# Substitutions in a minibinder against an acyl-ACP thioesterase hotdog domain protein

The target is an acyl-ACP thioesterase N-terminal hotdog domain-containing protein from Flavobacteriia.

Target sequence: MFEKKIRVQQSDLDQLEHVNNVKYVDWVQDIALEHWNKKAPLEMQEKWVWVMTKHCIEYRKASFLGNTISVKTYLESSNGAMATRIVEFYNESDNKASVTSTTSWCLLDASTFKPKRIPEDVSAVFIE

Starting minibinder sequence: MYELSEEEKEKAYEIYKKTRGSIKAIHKFLQEIAEKHGIKKGVVEVEFPKNDNEKVKVRIIFSN

Predicted complex (target, then binder):
């Protein structure tokens, strides 16, 4: 599992003074890339590319200026070339996620851009 | 539950082609539709085509 905290800033808000729903889409992509970049060796990062094939995001509760959002992410499962990632956004001390995302990712060989079965060393990067 | 019209699905496909599969552009379009219908909560799902003959699959499901 990989996690970080985000402090909601004015630039994150929509005209209703809630965190913009599109901003969560940015944050999902950011934390997924950050997780890979921090855990995978540079040589591995050069060899493999992850491509998102599906994004499901559920908005349950708004967050506001000055809120601290705890973001948690992990791979829920993998099969063949495909992996499923969960991202959960917790506002302040709430015990239920305000927003959740499920993304499907396909592993590609960086030189050919063809799908490849996820090697054990690659999948081990996300295990903690 | 709100389901996209065929016109809205076609627009999402046009955005997919025009932006070379930008997830952000597709979600921005879907958010505009949700706001138009007063949707505050719900699920947005985008699935990218596996080949050139398939269209992007998009849906909005809301709980209000």
């Amino acid at each position: 599992m990989f996690e970080k905290k985000i402090r909601v800033q004015q630039s994150d808000l929509d005209q209703l003074e809630h965190v913009n729903n599109v901003k969560y889409v940015d944050w999902v992509q950011d934390i997924a890339l950050e997780h890979w970049n921090k855990k995978a060796p540079l040589e591995m990062q050069e060899k493999w590319v992850w491509v998102m094939t599906k994004h499901c995001i559920e908005y349950r509760k708004a967050s506001f200026l000055g809120n601290t959002i705890s973001v948690k992410t992990y791979l829920e499962s993998s099969n063949g070339a495909m992996a499923t990632r969960i991202v959960e956004f917790y506002n302040e001390s709430d015990n239920k996620a305000s927003v959740t995302s499920t993304t499907s990712w396909c592993l590609l060989d960086a030189s050919t851009f063809k799908p490849k079965r996820i090697p054990e060393d690659v999948s081990a990067v996300f295990i903690e | 539950m709100y389901e996209l019209s065929e016109e809205e699905k076609e627009k999402a496909y046009e955005i997919y082609k025009k932006t070379r599969g930008s997830i952000k552009a597709i979600h921005k379009f879907l958010q505009e539709i949700a706001e138009k219908h007063g949707i505050k909560k719900g699920v947005v799902e985008v699935e990218f085509p596996k080949n050139d003959n398939e269209k992007v699959k998009v849906r909005i499901i809301f709980s209000n």

All structures and binding effects described here are predicted by computation, not measured.

## Gly42Asp

The Gly42Asp mutant is classified as roughly neutral for predicted affinity and is not kept. In the binder's first strand, either residue hydrogen-bonds to target Tyr59, backbone to backbone, which needs no side chain. Binder Gln31 and Glu47 lose contacts with target Asn21 and Lys54, respectively, at no evident net cost.

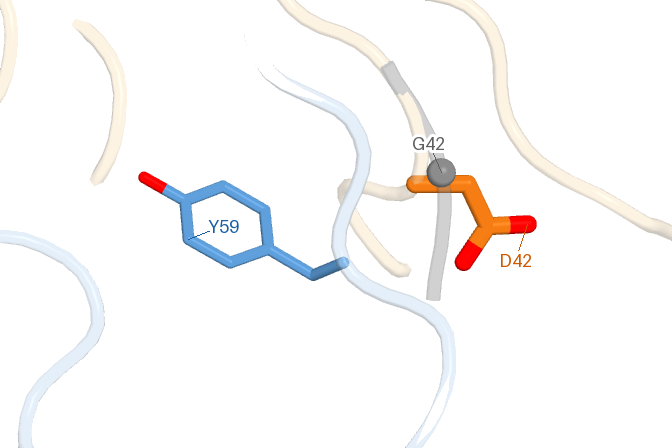
Gly42Asp beside target Tyr59, with the old residue gray, the new one orange and target residues blue. Only one of the repeated predictions is pictured each time, with dashes for its possible hydrogen bonds; the discussion ignores those that don't recur across predictions.

## Lys40Thr

Lys40Thr behaves as a greatly improved binder in the prediction and is carried forward. The loop lysine only grazes target Tyr59; threonine grazes target Asn21 as well, and binder His27 now packs against target His55. The shorter, uncharged side chain may help the binder settle, but these small changes hardly explain so large a gain.

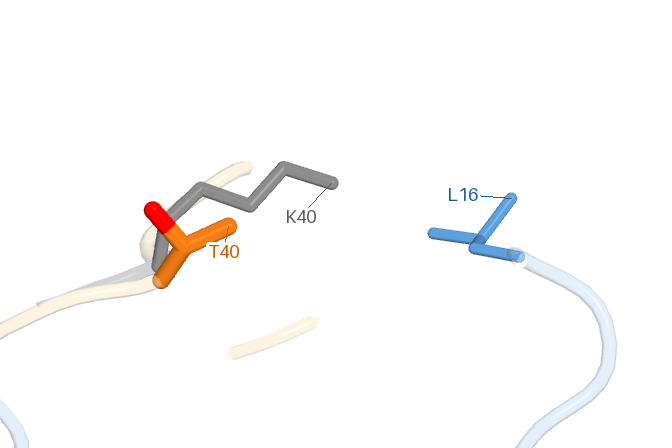
Lys40Thr, shown with target Leu16.

## Ile23Thr

The predicted outcome of Ile23Thr for target engagement is a loss, so isoleucine stays. From the binder's second helix, it rests against target Val25, Gln29, Met52 and His55. Threonine keeps only His55, which loses its hydrogen bond and packing with binder His27. A small polar residue probably covers this partly hydrophobic patch poorly.

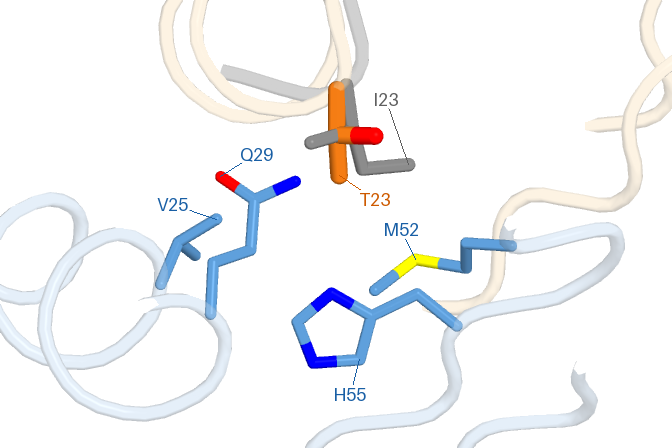
Ile23Thr among target Val25, Gln29, Met52 and His55.

## Val43Thr

With Val43Thr, computed affinity is far lower than for the best design so far, and the mutant is dropped. Valine, in the first strand, packs against target Glu58, whereas threonine merely skims target Cys56, Ile57 and Glu58. The two have similar shapes, so the cost likely lies in trading a methyl group for a hydroxyl.

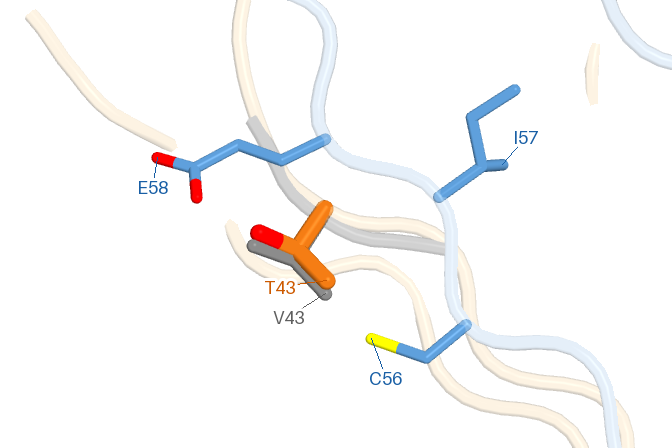
Val43Thr opposite target Cys56, Ile57 and Glu58.

## Gln31Asp and Val43Ile

As modelled, the Gln31Asp and Val43Ile mutant looks like a better binder than the best design so far, and both substitutions are kept. In the second helix, aspartate preserves the hydrogen bond and packing with target Asn21 but gives up target Val22. Isoleucine maintains the strand's contact with target Glu58 using a larger nonpolar group.

Elsewhere, binder Glu35 no longer lies near the like charge of target Asp14, and binder Ile23 loses target Met52. Neither substitution can be credited alone.

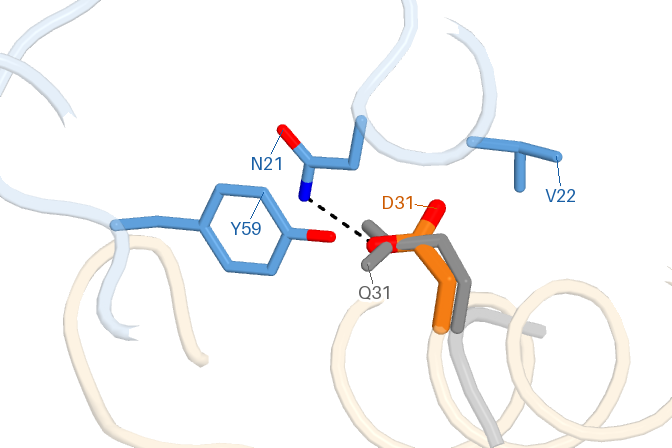
Gln31Asp with target Asn21, Val22 and Tyr59.

## Glu47Leu

The prediction classifies Glu47Leu as strongly affinity-reducing, and it is discarded. The first-strand glutamate lies against target Lys54, whose positive charge leucine cannot complement. That explanation is tentative, because the mutant cannot be placed reliably on the target.

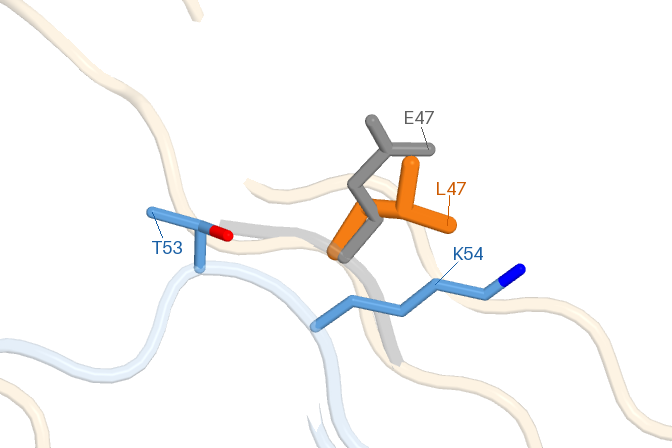
Glu47Leu near target Thr53 and Lys54.

## Lys24Gly

Lys24Gly is predicted to behave as a severely compromised binder and is rejected. Lysine, in the second helix, packs against target Val22 and Asp26 and forms a salt bridge with the latter. Glycine scarcely reaches target Val22 and Val25. Besides removing contacts, its flexibility may destabilize the helix.

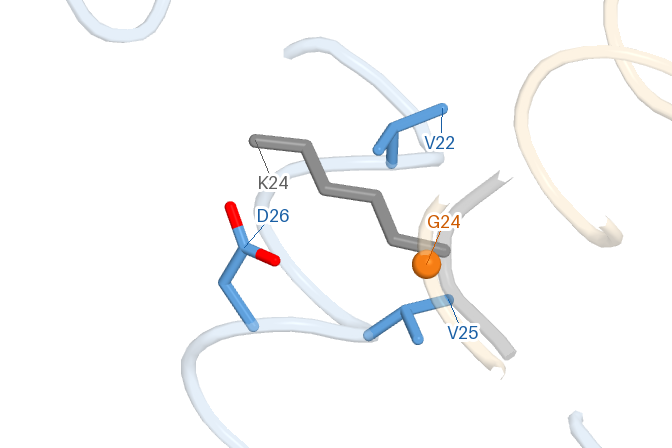
Lys24Gly facing target Val22, Val25 and Asp26.

## Ile23Leu

For target engagement, the computed outcome of Ile23Leu is an improvement, and leucine is adopted. It retains the helix's contacts with target Val25, Gln29 and His55 and recovers Met52, although binder Glu45 loses its packing with target Cys56. Branching farther from the backbone probably suits both this patch and the helix.

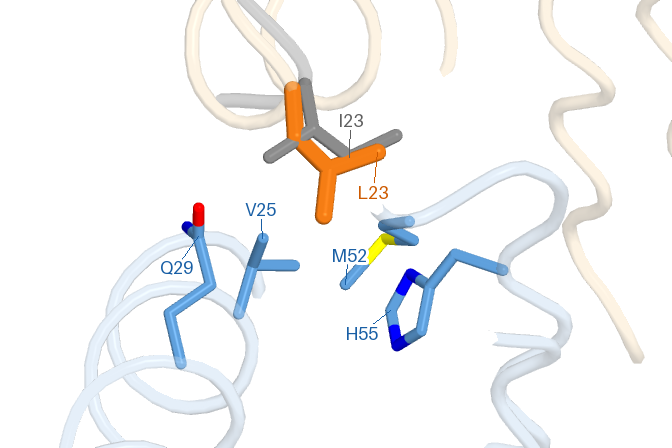
Ile23Leu against target Val25, Gln29, Met52 and His55.

## Val46Glu

Val46Glu has much lower predicted affinity than the best design so far and is set aside. The first-strand valine pairs its backbone with that of target His55. Glutamate makes no lasting target contact, and the binder sits differently, perhaps because a charge is hard to accommodate where the strands meet.

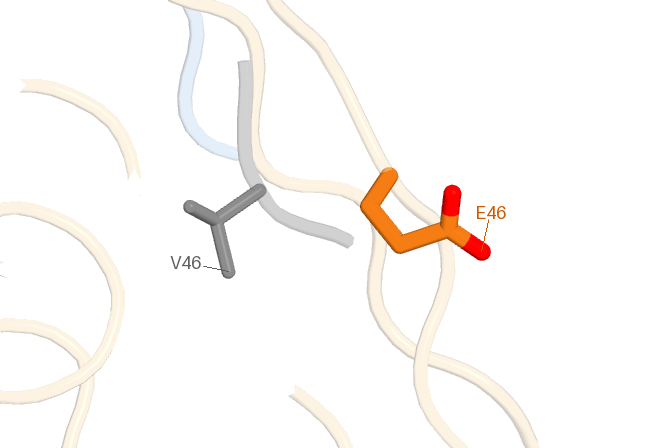
Val46Glu, with the old binder laid onto the new pose and no target residue close enough to draw.

## Phe29Tyr

In the model, Phe29Tyr looks like neither a better nor a worse binder, and phenylalanine remains. Neither ring makes steady target contact from this second-helix position, so the added hydroxyl presumably has little to offer.

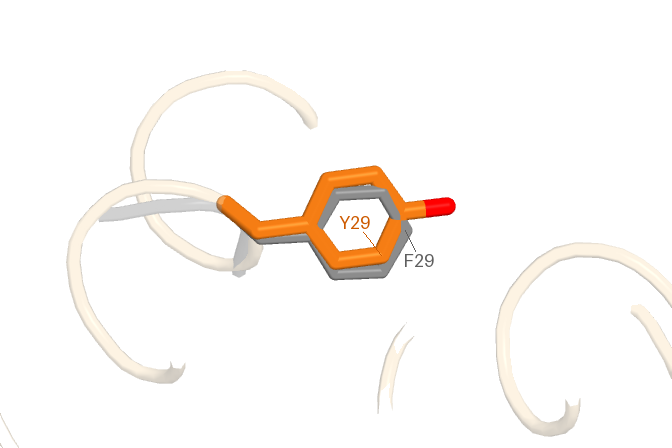
Phe29Tyr, with no target residue near enough to show.

## Lys24Ala

Lys24Ala falls in the affinity-neutral class by prediction and is not retained. Alanine gives up the salt bridge and only brushes target Val22, Val25, Asp26 and Gln29. The bridge therefore seems dispensable. Since alanine favors helices, glycine's large penalty here more likely reflects backbone flexibility than lost charge.

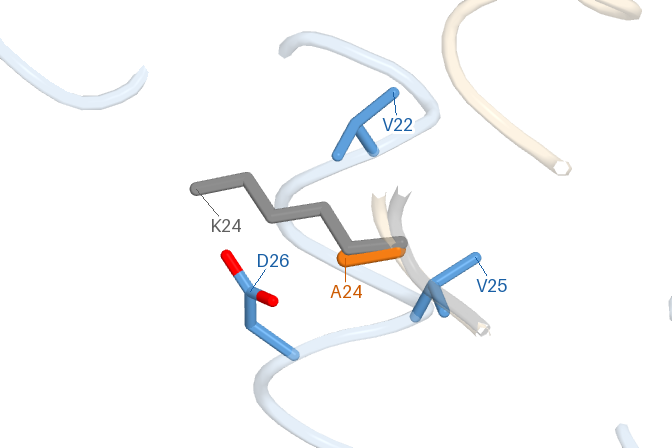
Lys24Ala beside target Val22, Val25 and Asp26.

## Leu23Ser

Leu23Ser behaves as a compromised binder in the calculation, so leucine stays. Serine trades packing against target Val25, Gln29, Met52 and His55 for a hydrogen bond to His55. Binder His27 shifts its hydrogen bond to that histidine's backbone, and binder Glu45 regains target Cys56. These contacts apparently cannot replace nonpolar bulk, in keeping with the threonine result.

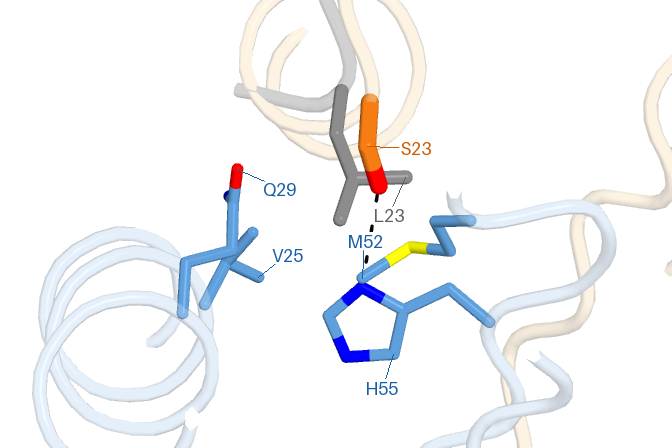
Leu23Ser with target Val25, Gln29, Met52 and His55.

## Ile43Leu and Val46Thr

The expected outcome of Ile43Leu with Val46Thr is a large loss of engagement, and neither is kept. Leucine contacts target Cys56 in addition to Glu58, and threonine preserves the backbone bond to target His55, but binder His27 stops packing against that histidine. Leucine's weaker preference for strands or threonine's polarity could be responsible; their effects cannot be separated.

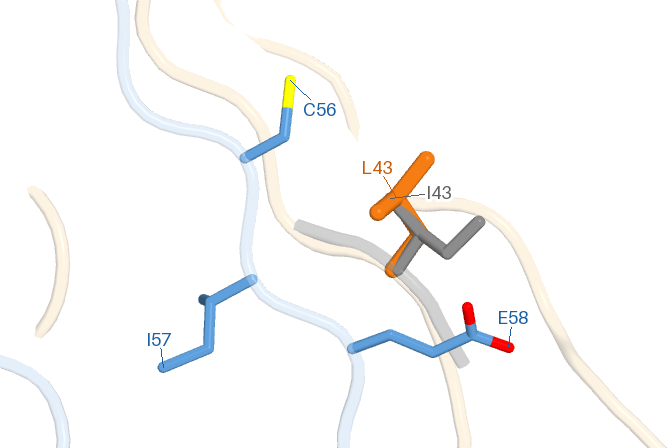
Ile43Leu alongside target Cys56, Ile57 and Glu58.

## Phe62Pro

For Phe62Pro, modelled affinity is higher than for the best design so far, and proline is carried forward. Neither residue makes sustained target contact from this site in the second strand, so the contacts do not explain the gain.

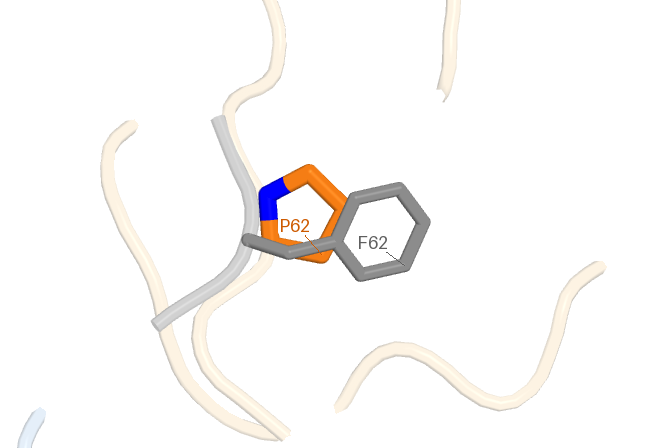
Phe62Pro, with no target residue within drawing distance.

## Ala34Met

Ala34Met looks no better or worse in predicted binding, and alanine is retained. Alanine has no steady target contact in this stretch of the second helix, while methionine lightly touches target Asn21 and Tyr59. Binder Lys28 also loses target Val22. The extra reach seems to bring little useful packing.

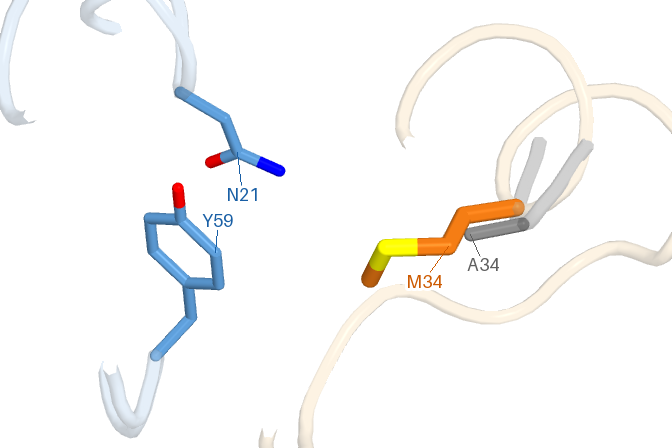
Ala34Met near target Asn21 and Tyr59.

## Lys24Asn and Phe48Tyr

The Lys24Asn and Phe48Tyr mutant is classified as about neutral for computed affinity and is not adopted. Asparagine still packs against target Val22 and replaces the salt bridge with hydrogen bonds to target Asp26 and Gln29, while binder Lys28 loses its Val22 contact. In the loop after the first strand, tyrosine preserves phenylalanine's packing with target Met52 and Thr53 and its backbone bond to Thr53. Both substitutions appear tolerated, though opposing effects could cancel.

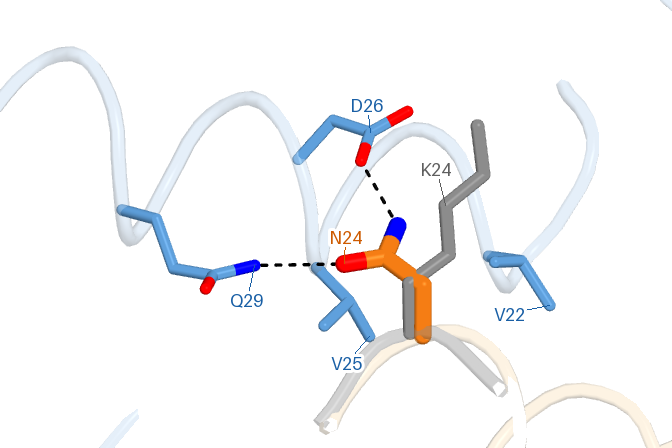
Lys24Asn with target Val22, Val25, Asp26 and Gln29.

## Glu45Leu and Glu47Arg

The Glu45Leu and Glu47Arg mutant behaves as a badly compromised binder in the prediction and is discarded. The first-strand glutamates lie against target Cys56 and Lys54, respectively, but the mutant yields no trustworthy bound arrangement. Removing both negative charges and placing arginine near target Lys54 may be unfavorable, though neither substitution is isolated.

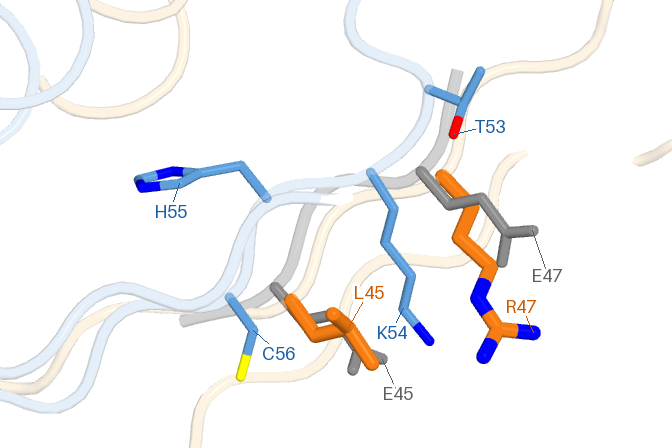
Glu45Leu and Glu47Arg laid onto the earlier design's pose, with target Thr53, Lys54, His55 and Cys56.

## The final design

The best design overall combines Ile23Leu, Gln31Asp, Lys40Thr, Val43Ile and Phe62Pro. It is predicted to bind far better than the starting design, with a confidently modelled interface.

Final sequence: MYELSEEEKEKAYEIYKKTRGSLKAIHKFLDEIAEKHGITKGIVEVEFPKNDNEKVKVRIIPSN

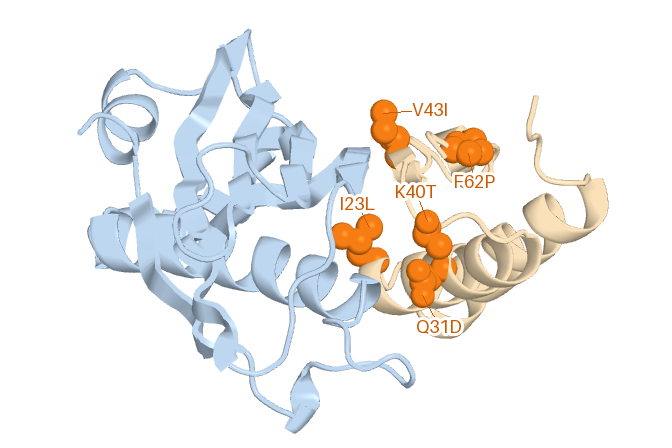
The whole final complex, with the target pale blue, the binder pale orange and side chains that differ from the start as orange spheres.

## What this target wants from a binder

The predictions favor a paired strand supported by a helix. The backbones of binder Gly42, Val44, Val46 and Phe48 bond to target Tyr59, Ile57, His55 and Thr53, respectively. Along this stretch of the binder, the preferred side chains are nonpolar and beta-branched at 43 and 46, with glutamate at 47 beside target Lys54. An aromatic ring at 48 covers target Met52 and Thr53.

On the binder's helix, the predictions favor leucine at 23 against target Val25, Gln29, Met52 and His55, supported by histidine at 27 bonding to target His55 and a polar residue at 31 bonding to target Asn21. Position 24 accepts lysine, alanine and apparently asparagine. Binder Thr40 and Pro62 are also favored, for reasons the contacts leave unclear.

The predictions argue against small polar residues at binder position 23, glycine at 24, threonine at 43, glutamate at 46 and leucine at 47, and against pairing Ile43Leu with Val46Thr or Glu45Leu with Glu47Arg.